Client: A glutamate lies among leucine and isoleucine side chains on the helical surface of my target, a chemoreceptor zinc-binding domain-containing protein from Nitrosomonadales. What suits such a site?

Target: MEVDMALLAGVKDFFGFDAVRASRNDLNLLGAAEAHILWKARLGHHIEGNIREPLEHVLVGQSGFCQLGCWITGPELEAFRDMPEFEQLKEAHRQFHQFGGLIVEKLKVGERSAAREIFRNEYNQALRAIIQALTGINRHLHGG

Starting minibinder: MENLSPEERARREREAEEAIARIRELFRELMPDDAEDLEALVKMFRILPVEYIKASAKNYERMLAEFRELIEKN

Co-folded model of the target and the binder:
Amino acid sequence: MEVDMALLAGVKDFFGFDAVRASRNDLNLLGAAEAHILWKARLGHHIEGNIREPLEHVLVGQSGFCQLGCWITGPELEAFRDMPEFEQLKEAHRQFHQFGGLIVEKLKVGERSAAREIFRNEYNQALRAIIQALTGINRHLHGG
Amino acid sequence: MENLSPEERARREREAEEAIARIRELFRELMPDDAEDLEALVKMFRILPVEYIKASAKNYERMLAEFRELIEKN
Repeated sequence: MEVDMALLAGVKDFFGFDAVRASRNDLNLLGAAEAHILWKARLGHHIEGNIREPLEHVLVGQSGFCQLGCWITGPELEAFRDMPEFEQLKEAHRQFHQFGGLIVEKLKVGERSAAREIFRNEYNQALRAIIQALTGINRHLHGG
Repeated sequence: MENLSPEERARREREAEEAIARIRELFRELMPDDAEDLEALVKMFRILPVEYIKASAKNYERMLAEFRELIEKN
């Protein structure tokens, strides 16, 4: 816990995660989409080397450290458990962070071309699947 | 929302579109190669009640501004 405090704070701050927010009843699925799109862009800049942030700040991209991950494993999305979109969201979110971690591993060992390949294919596909699932859930929640 | 006067609804819609416009401008500056992501995000904005749009847009502007500080300009 103490070893990861600075990294955890960085992830919470970047994704907009807040303990007060996590305790509220309202869902911000748009905010979740915004955060993951921005995380993808952040990682893209690391791949191209034009960002003034140390690479270690993106090492903690585990799904349990973001607001959406907390909602998926918590009670907030329970009403949607039986929807195909929820299963898509759960799997796509897992894949997003899994491939994000793999990209960072490639960058750590200087395999920039491999990182870029994953980013443009599997990682981008996972993000698109997250957005599609969130849109479906959001439409159900607000569209009737 | 059925309780909003026409004037209040119009005002809130204008504020939401202004917020979306600010996000589009900043997004294109920072992420010019991610047009598909921006369009997907705008579609999600337009499904939501106006109050969620304004709050989320304000938070996203903050996040984009912090992100801009990390990017090396050439």

Consultant: That is target Glu34, flanked by Leu30, Ile37 and Leu38, and the 74-residue binder meets them with three helices. Every structure and every effect on binding here is computed, not measured. Each mutant is compared with the template, the best design so far.

Client: What about M44L, I53V and Y60F? Binder Met44, in helix 2, touches target Leu29, Leu30, Ala33, Leu134, Thr135 and Asn138. In helix 3, Ile53 has no steady partner, and Tyr60 rests against target Glu34 and Leu38.

Consultant: This mutant ranks better and becomes the template. Leu44 touches only target Leu30 and Asn138, Val53 grazes that same leucine, and Phe60 keeps the tyrosine's partners. The hydroxyl seems dispensable, but no single swap can take the credit.

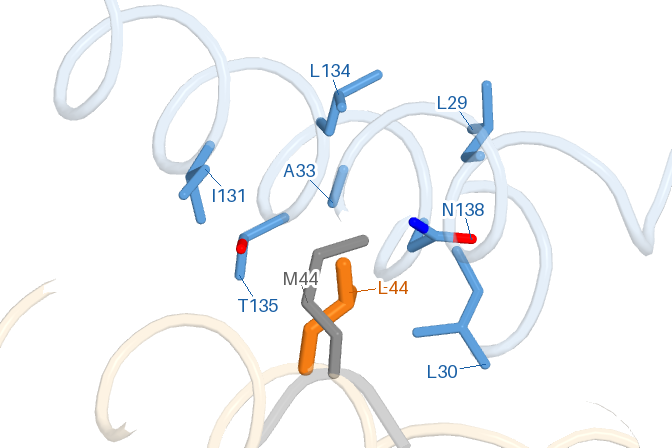
M44L, with the old side chain gray, the new one orange and target residues, including Leu30, Thr135 and Asn138, blue. Each close-up shows one of several predicted models, with close polar atoms joined by dashes; some don't hold up in repeat predictions, and the text doesn't count them.

Client: And E36D, S56E and F60H? Binder Glu36 forms a salt bridge with target Arg128, Ser56 touches target Leu30 and hydrogen-bonds to Glu34, and Phe60 covers target Glu34 and Leu38.

Consultant: Together they score far below the template, and the binder cannot be placed reliably. Glu56 may repel target Glu34, though the shorter Asp36 or more polar His60 could also be responsible.

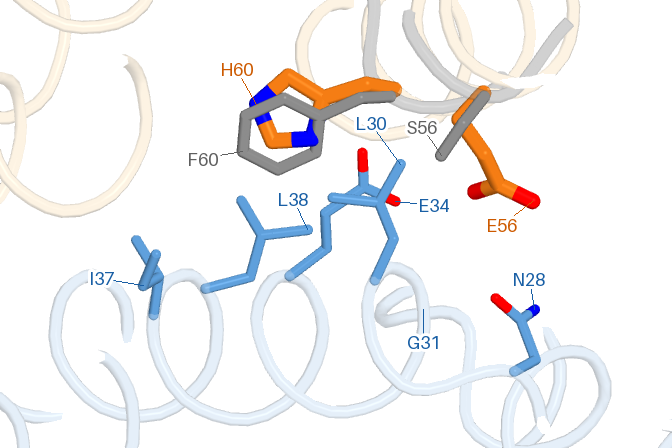
S56E and F60H near target Leu30, Glu34 and Leu38.

Client: Suppose F60H comes with L30M? The binder's own Leu30, in helix 1, hydrogen-bonds through its backbone to target His45.

Consultant: That ranks far worse, with no dependable binding arrangement. Suspicion falls on the recurring histidine, a poor partner for greasy target Leu38, but its effect is not isolated.

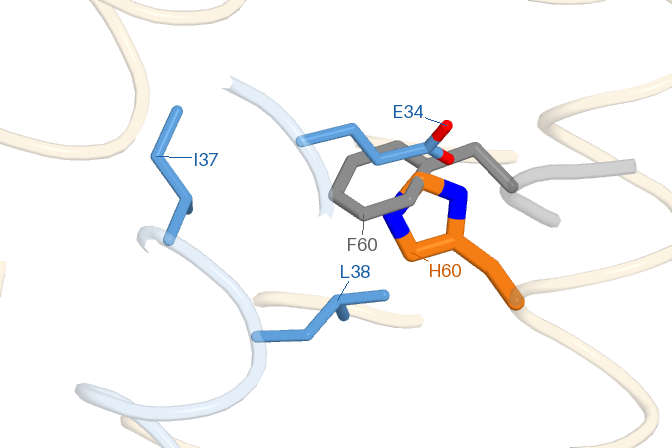
F60H beside target Glu34, Ile37 and Leu38.

Client: What does L30Q do alone, at that contact with target His45?

Consultant: It is predicted to impair binding. Binder Gln30 holds no steady contact. Glutamine has the same backbone, so the leucine side chain may help position that backbone for the bond.

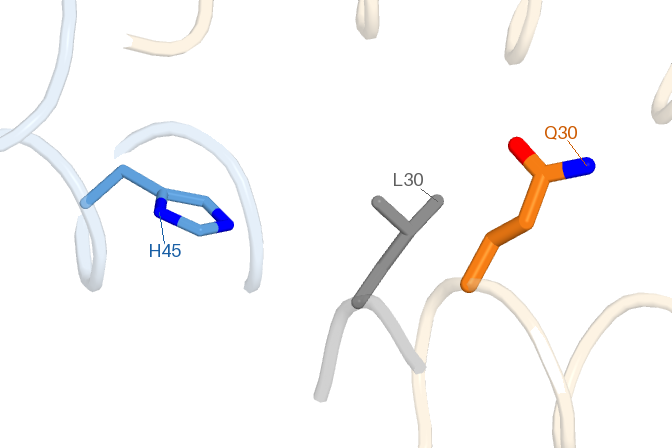
L30Q beside target His45.

Client: How about A57V? Binder Ala57, in helix 3, only brushes target Glu34.

Consultant: The swap is predicted to be advantageous and joins the template. Val57 still only brushes that glutamate, and binder Phe67 loses a contact with target Phe14, so the contacts don't explain the gain.

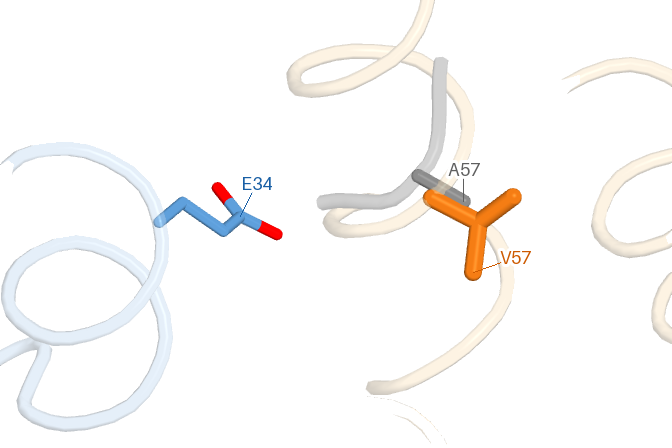
A57V next to target Glu34.

Client: And L30T, replacing the binder leucine bonded to target His45?

Consultant: It scores below the template. Like glutamine, threonine loses the bond, which suggests that polar side chains hold this end of helix 1 less well.

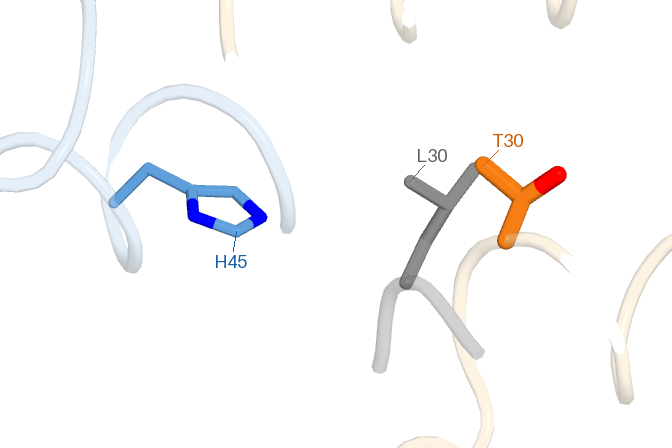
L30T with target His45.

Client: Take L41N, F60R and E72Q. Binder Leu41 lies against target Glu34 and Ile37, and Phe60 against target Glu34 and Leu38. In the binder's tail, Glu72 pairs backbones with target Asn50 and touches Arg52.

Consultant: The combination is predicted to be very damaging, and no trustworthy placement emerges. Making two hydrophobic interface residues polar is a plausible cause, though the swaps can't be separated.

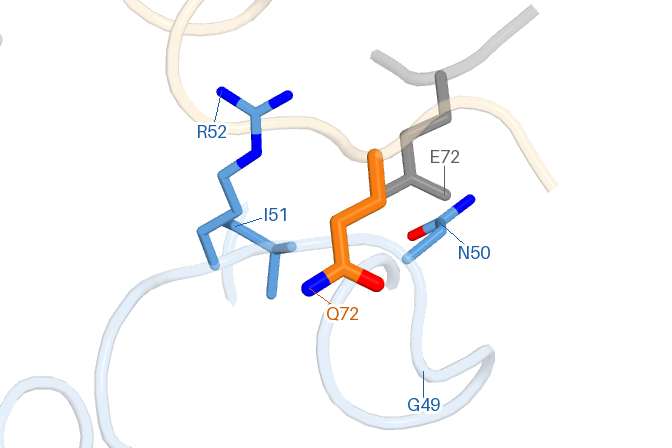
E72Q by target Asn50, Ile51 and Arg52.

Client: What of P49Y? Binder Pro49, in the loop between helices 2 and 3, leans on target His142.

Consultant: It ranks far worse, leaving the binder's position uncertain. Proline may shape the turn, or tyrosine may be too bulky there.

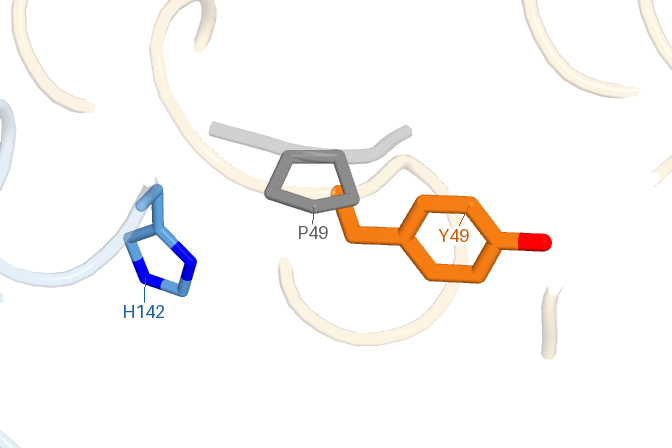
P49Y near target His142.

Client: And L41I, where the binder's helix 2 leucine meets target Glu34 and Ile37?

Consultant: It is predicted to impair binding severely. Ile41 keeps target Ile37 but trades Glu34 for Leu30 and Ala33, while binder Ala40 leaves target Ile131. Branching closer to the backbone probably changes how the helix sits, so equal size and greasiness seem insufficient.

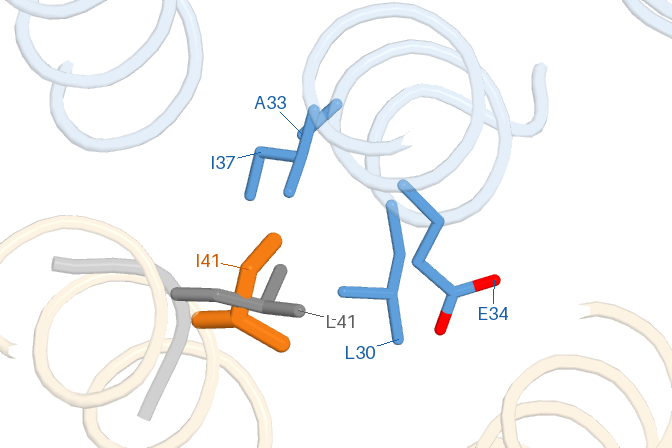
L41I among target Leu30, Ala33, Glu34 and Ile37.

Client: What happens with F45L, S56T and E72G? Binder Phe45 and Ser56 both touch target Leu30, the serine bonds to target Glu34, and binder Glu72 lies along target Asn50 and Arg52.

Consultant: The mutant scores far below the template. Leu45 still reaches target Leu30 and Thr56 bonds to target Glu34, but Gly72 lets go, and binder Phe60 loses target Leu38. Flexible glycine may loosen the tail, though the blame could be shared.

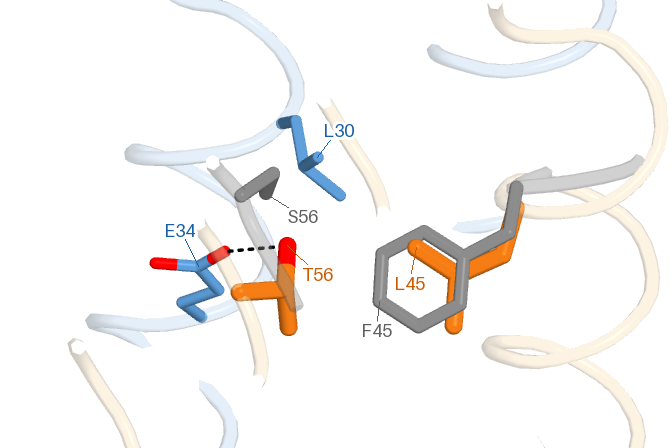
S56T and F45L with target Leu30 and Glu34.

Client: Consider F60N, I71L and E72F. Binder Ile71 touches target His45 and Ile51, while binder Phe60 and Glu72 have the partners already described.

Consultant: These rank far worse. Leu71 keeps its partners, and Phe72 keeps the backbone pairing while adding target Ile51. Asn60 hydrogen-bonds to target Glu34 but abandons Leu38, so perhaps a polar bond cannot replace the ring's packing.

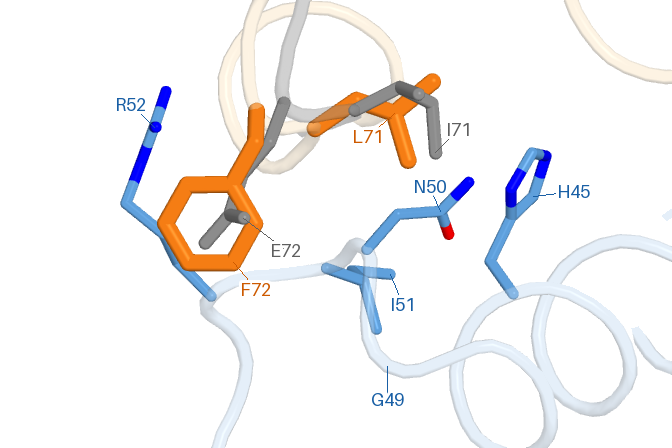
E72F and I71L along target His45, Asn50, Ile51 and Arg52.

Client: What about S56R and E69R, both in helix 3? Ser56 contacts target Leu30 and Glu34, and Glu69 bonds through its backbone to target Arg52.

Consultant: The pair is predicted to improve binding, and both enter the template. Arg56 stays against target Leu30, hydrogen-bonds to Asn28 and forms a salt bridge with Glu34. Its long stem and positive tip seem suited to this mixed patch. Arg69 simply keeps the backbone bond.

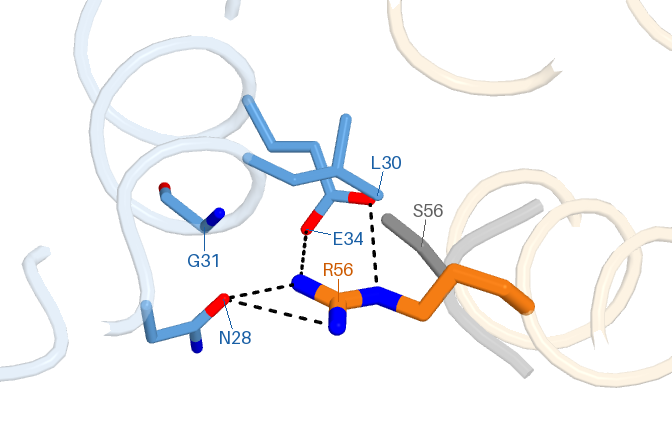
S56R facing target Asn28, Leu30 and Glu34.

Client: And R56S, restoring serine where the arginine meets target Asn28, Leu30 and Glu34?

Consultant: That scores far below the template. Ser56 retains only target Leu30, and binder Glu72 loses its hold on the target loop. Since Arg69 is still present, Arg56 appears to be the important member of the pair.

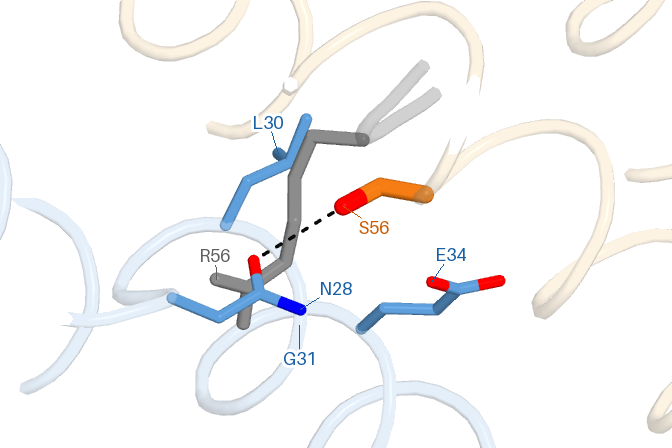
R56S near target Asn28, Leu30 and Glu34, with the old binder overlaid on the new pose.

Client: How do M31T, L70Q and E72T fare? Binder loop residue Met31 touches target Ala41. Leu70 touches target Ile51 and pairs backbones with Arg52, as binder Glu72 does with target Asn50.

Consultant: They are predicted to be strongly damaging. Those contacts survive, and Thr72 adds a bond to the backbone of target Asn50, but the binder shifts position. Lost hydrophobic bulk might cause that, though the contacts offer no clear explanation.

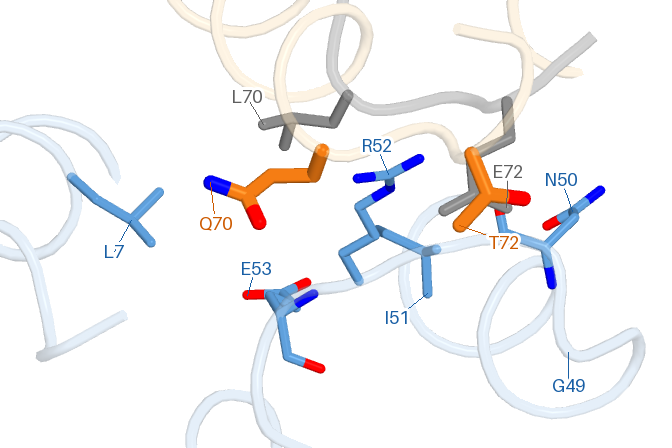
E72T and L70Q along target Asn50, Ile51 and Arg52.

Client: What about R56T, again replacing the arginine that reaches target Asn28, Leu30 and Glu34?

Consultant: It ranks far worse and yields no credible placement. Like serine, threonine is short and uncharged, so the missing salt bridge and reach are likely reasons.

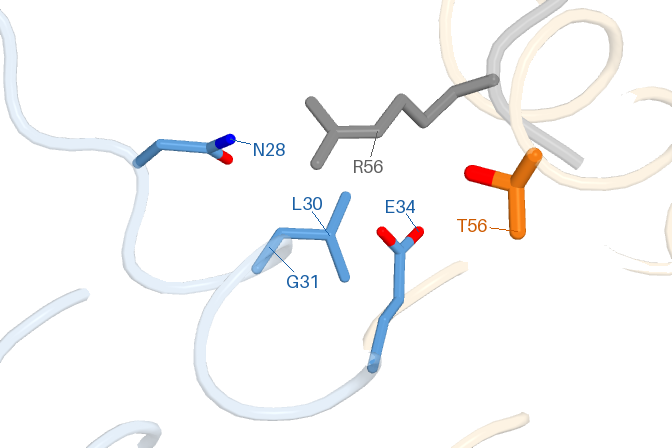
R56T overlaid on the earlier design's pose, near target Asn28, Leu30 and Glu34.

Client: And F67I with L70M? In helix 3, Phe67 sits against target Ala41, Arg42 and His45, while Leu70 engages target Ile51 and Arg52.

Consultant: This mutant is predicted to impair binding greatly. Ile67 exchanges target His45 for Leu38. Met70 touches target Arg42 and Ile51 but loses the backbone pairing, and binder Ile71 slips off target Ile51. Either swap might unseat this end of the helix.

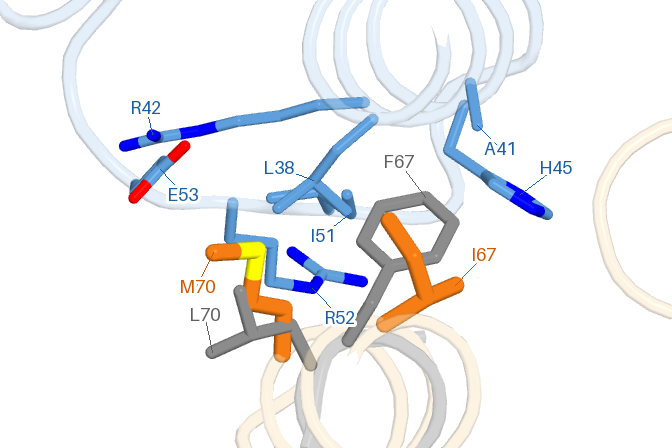
F67I and L70M among target Leu38, Arg42, His45, Ile51 and Arg52.

Client: Which design comes out best overall?

Consultant: The one carrying M44L, I53V, S56R, A57V, Y60F and E69R. It ranks far better than the start, and its interface is predicted with confidence.

Final design: MENLSPEERARREREAEEAIARIRELFRELMPDDAEDLEALVKLFRILPVEYVKARVKNFERMLAEFRRLIEKN

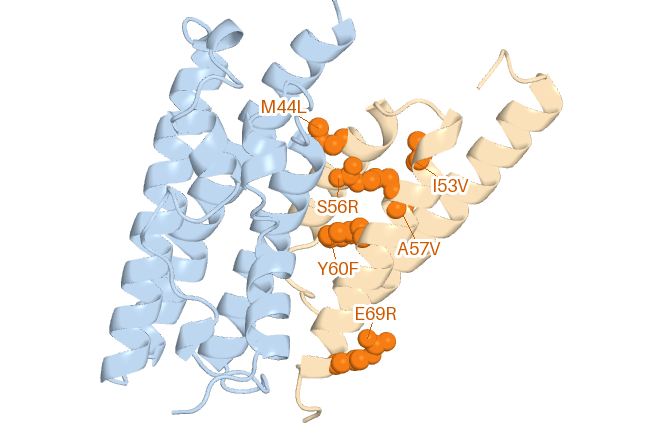
The final complex, with the target pale blue, the binder pale orange and side chains that differ from the start as orange spheres.

Client: So what does this target want from a binder?

Consultant: The predictions favor hydrophobic packing around target Glu34, with arginine at binder position 56 to meet its charge. They favor leucine at 41 against target Ile37 and, on evidence from combined swaps only, phenylalanine at 60 against target Leu38 and at 67 against target His45.

In the best model, binder Leu44, Phe45 and Leu48 surround target Leu30, while binder Leu70, Ile71 and Glu72 hold the target's Asn50 to Arg52 loop through packing and backbone bonds. Binder Asp34 and Asp37 pair with target Lys40, and binder Glu36 with target Arg128, though none of these acids is changed alone.

The predictions also favor keeping binder Leu30, Pro49 and Val57. They disfavor polar replacements at 30, isoleucine at 41, tyrosine at 49, short neutral side chains at 56 and, less certainly, polar or charged ones at 60.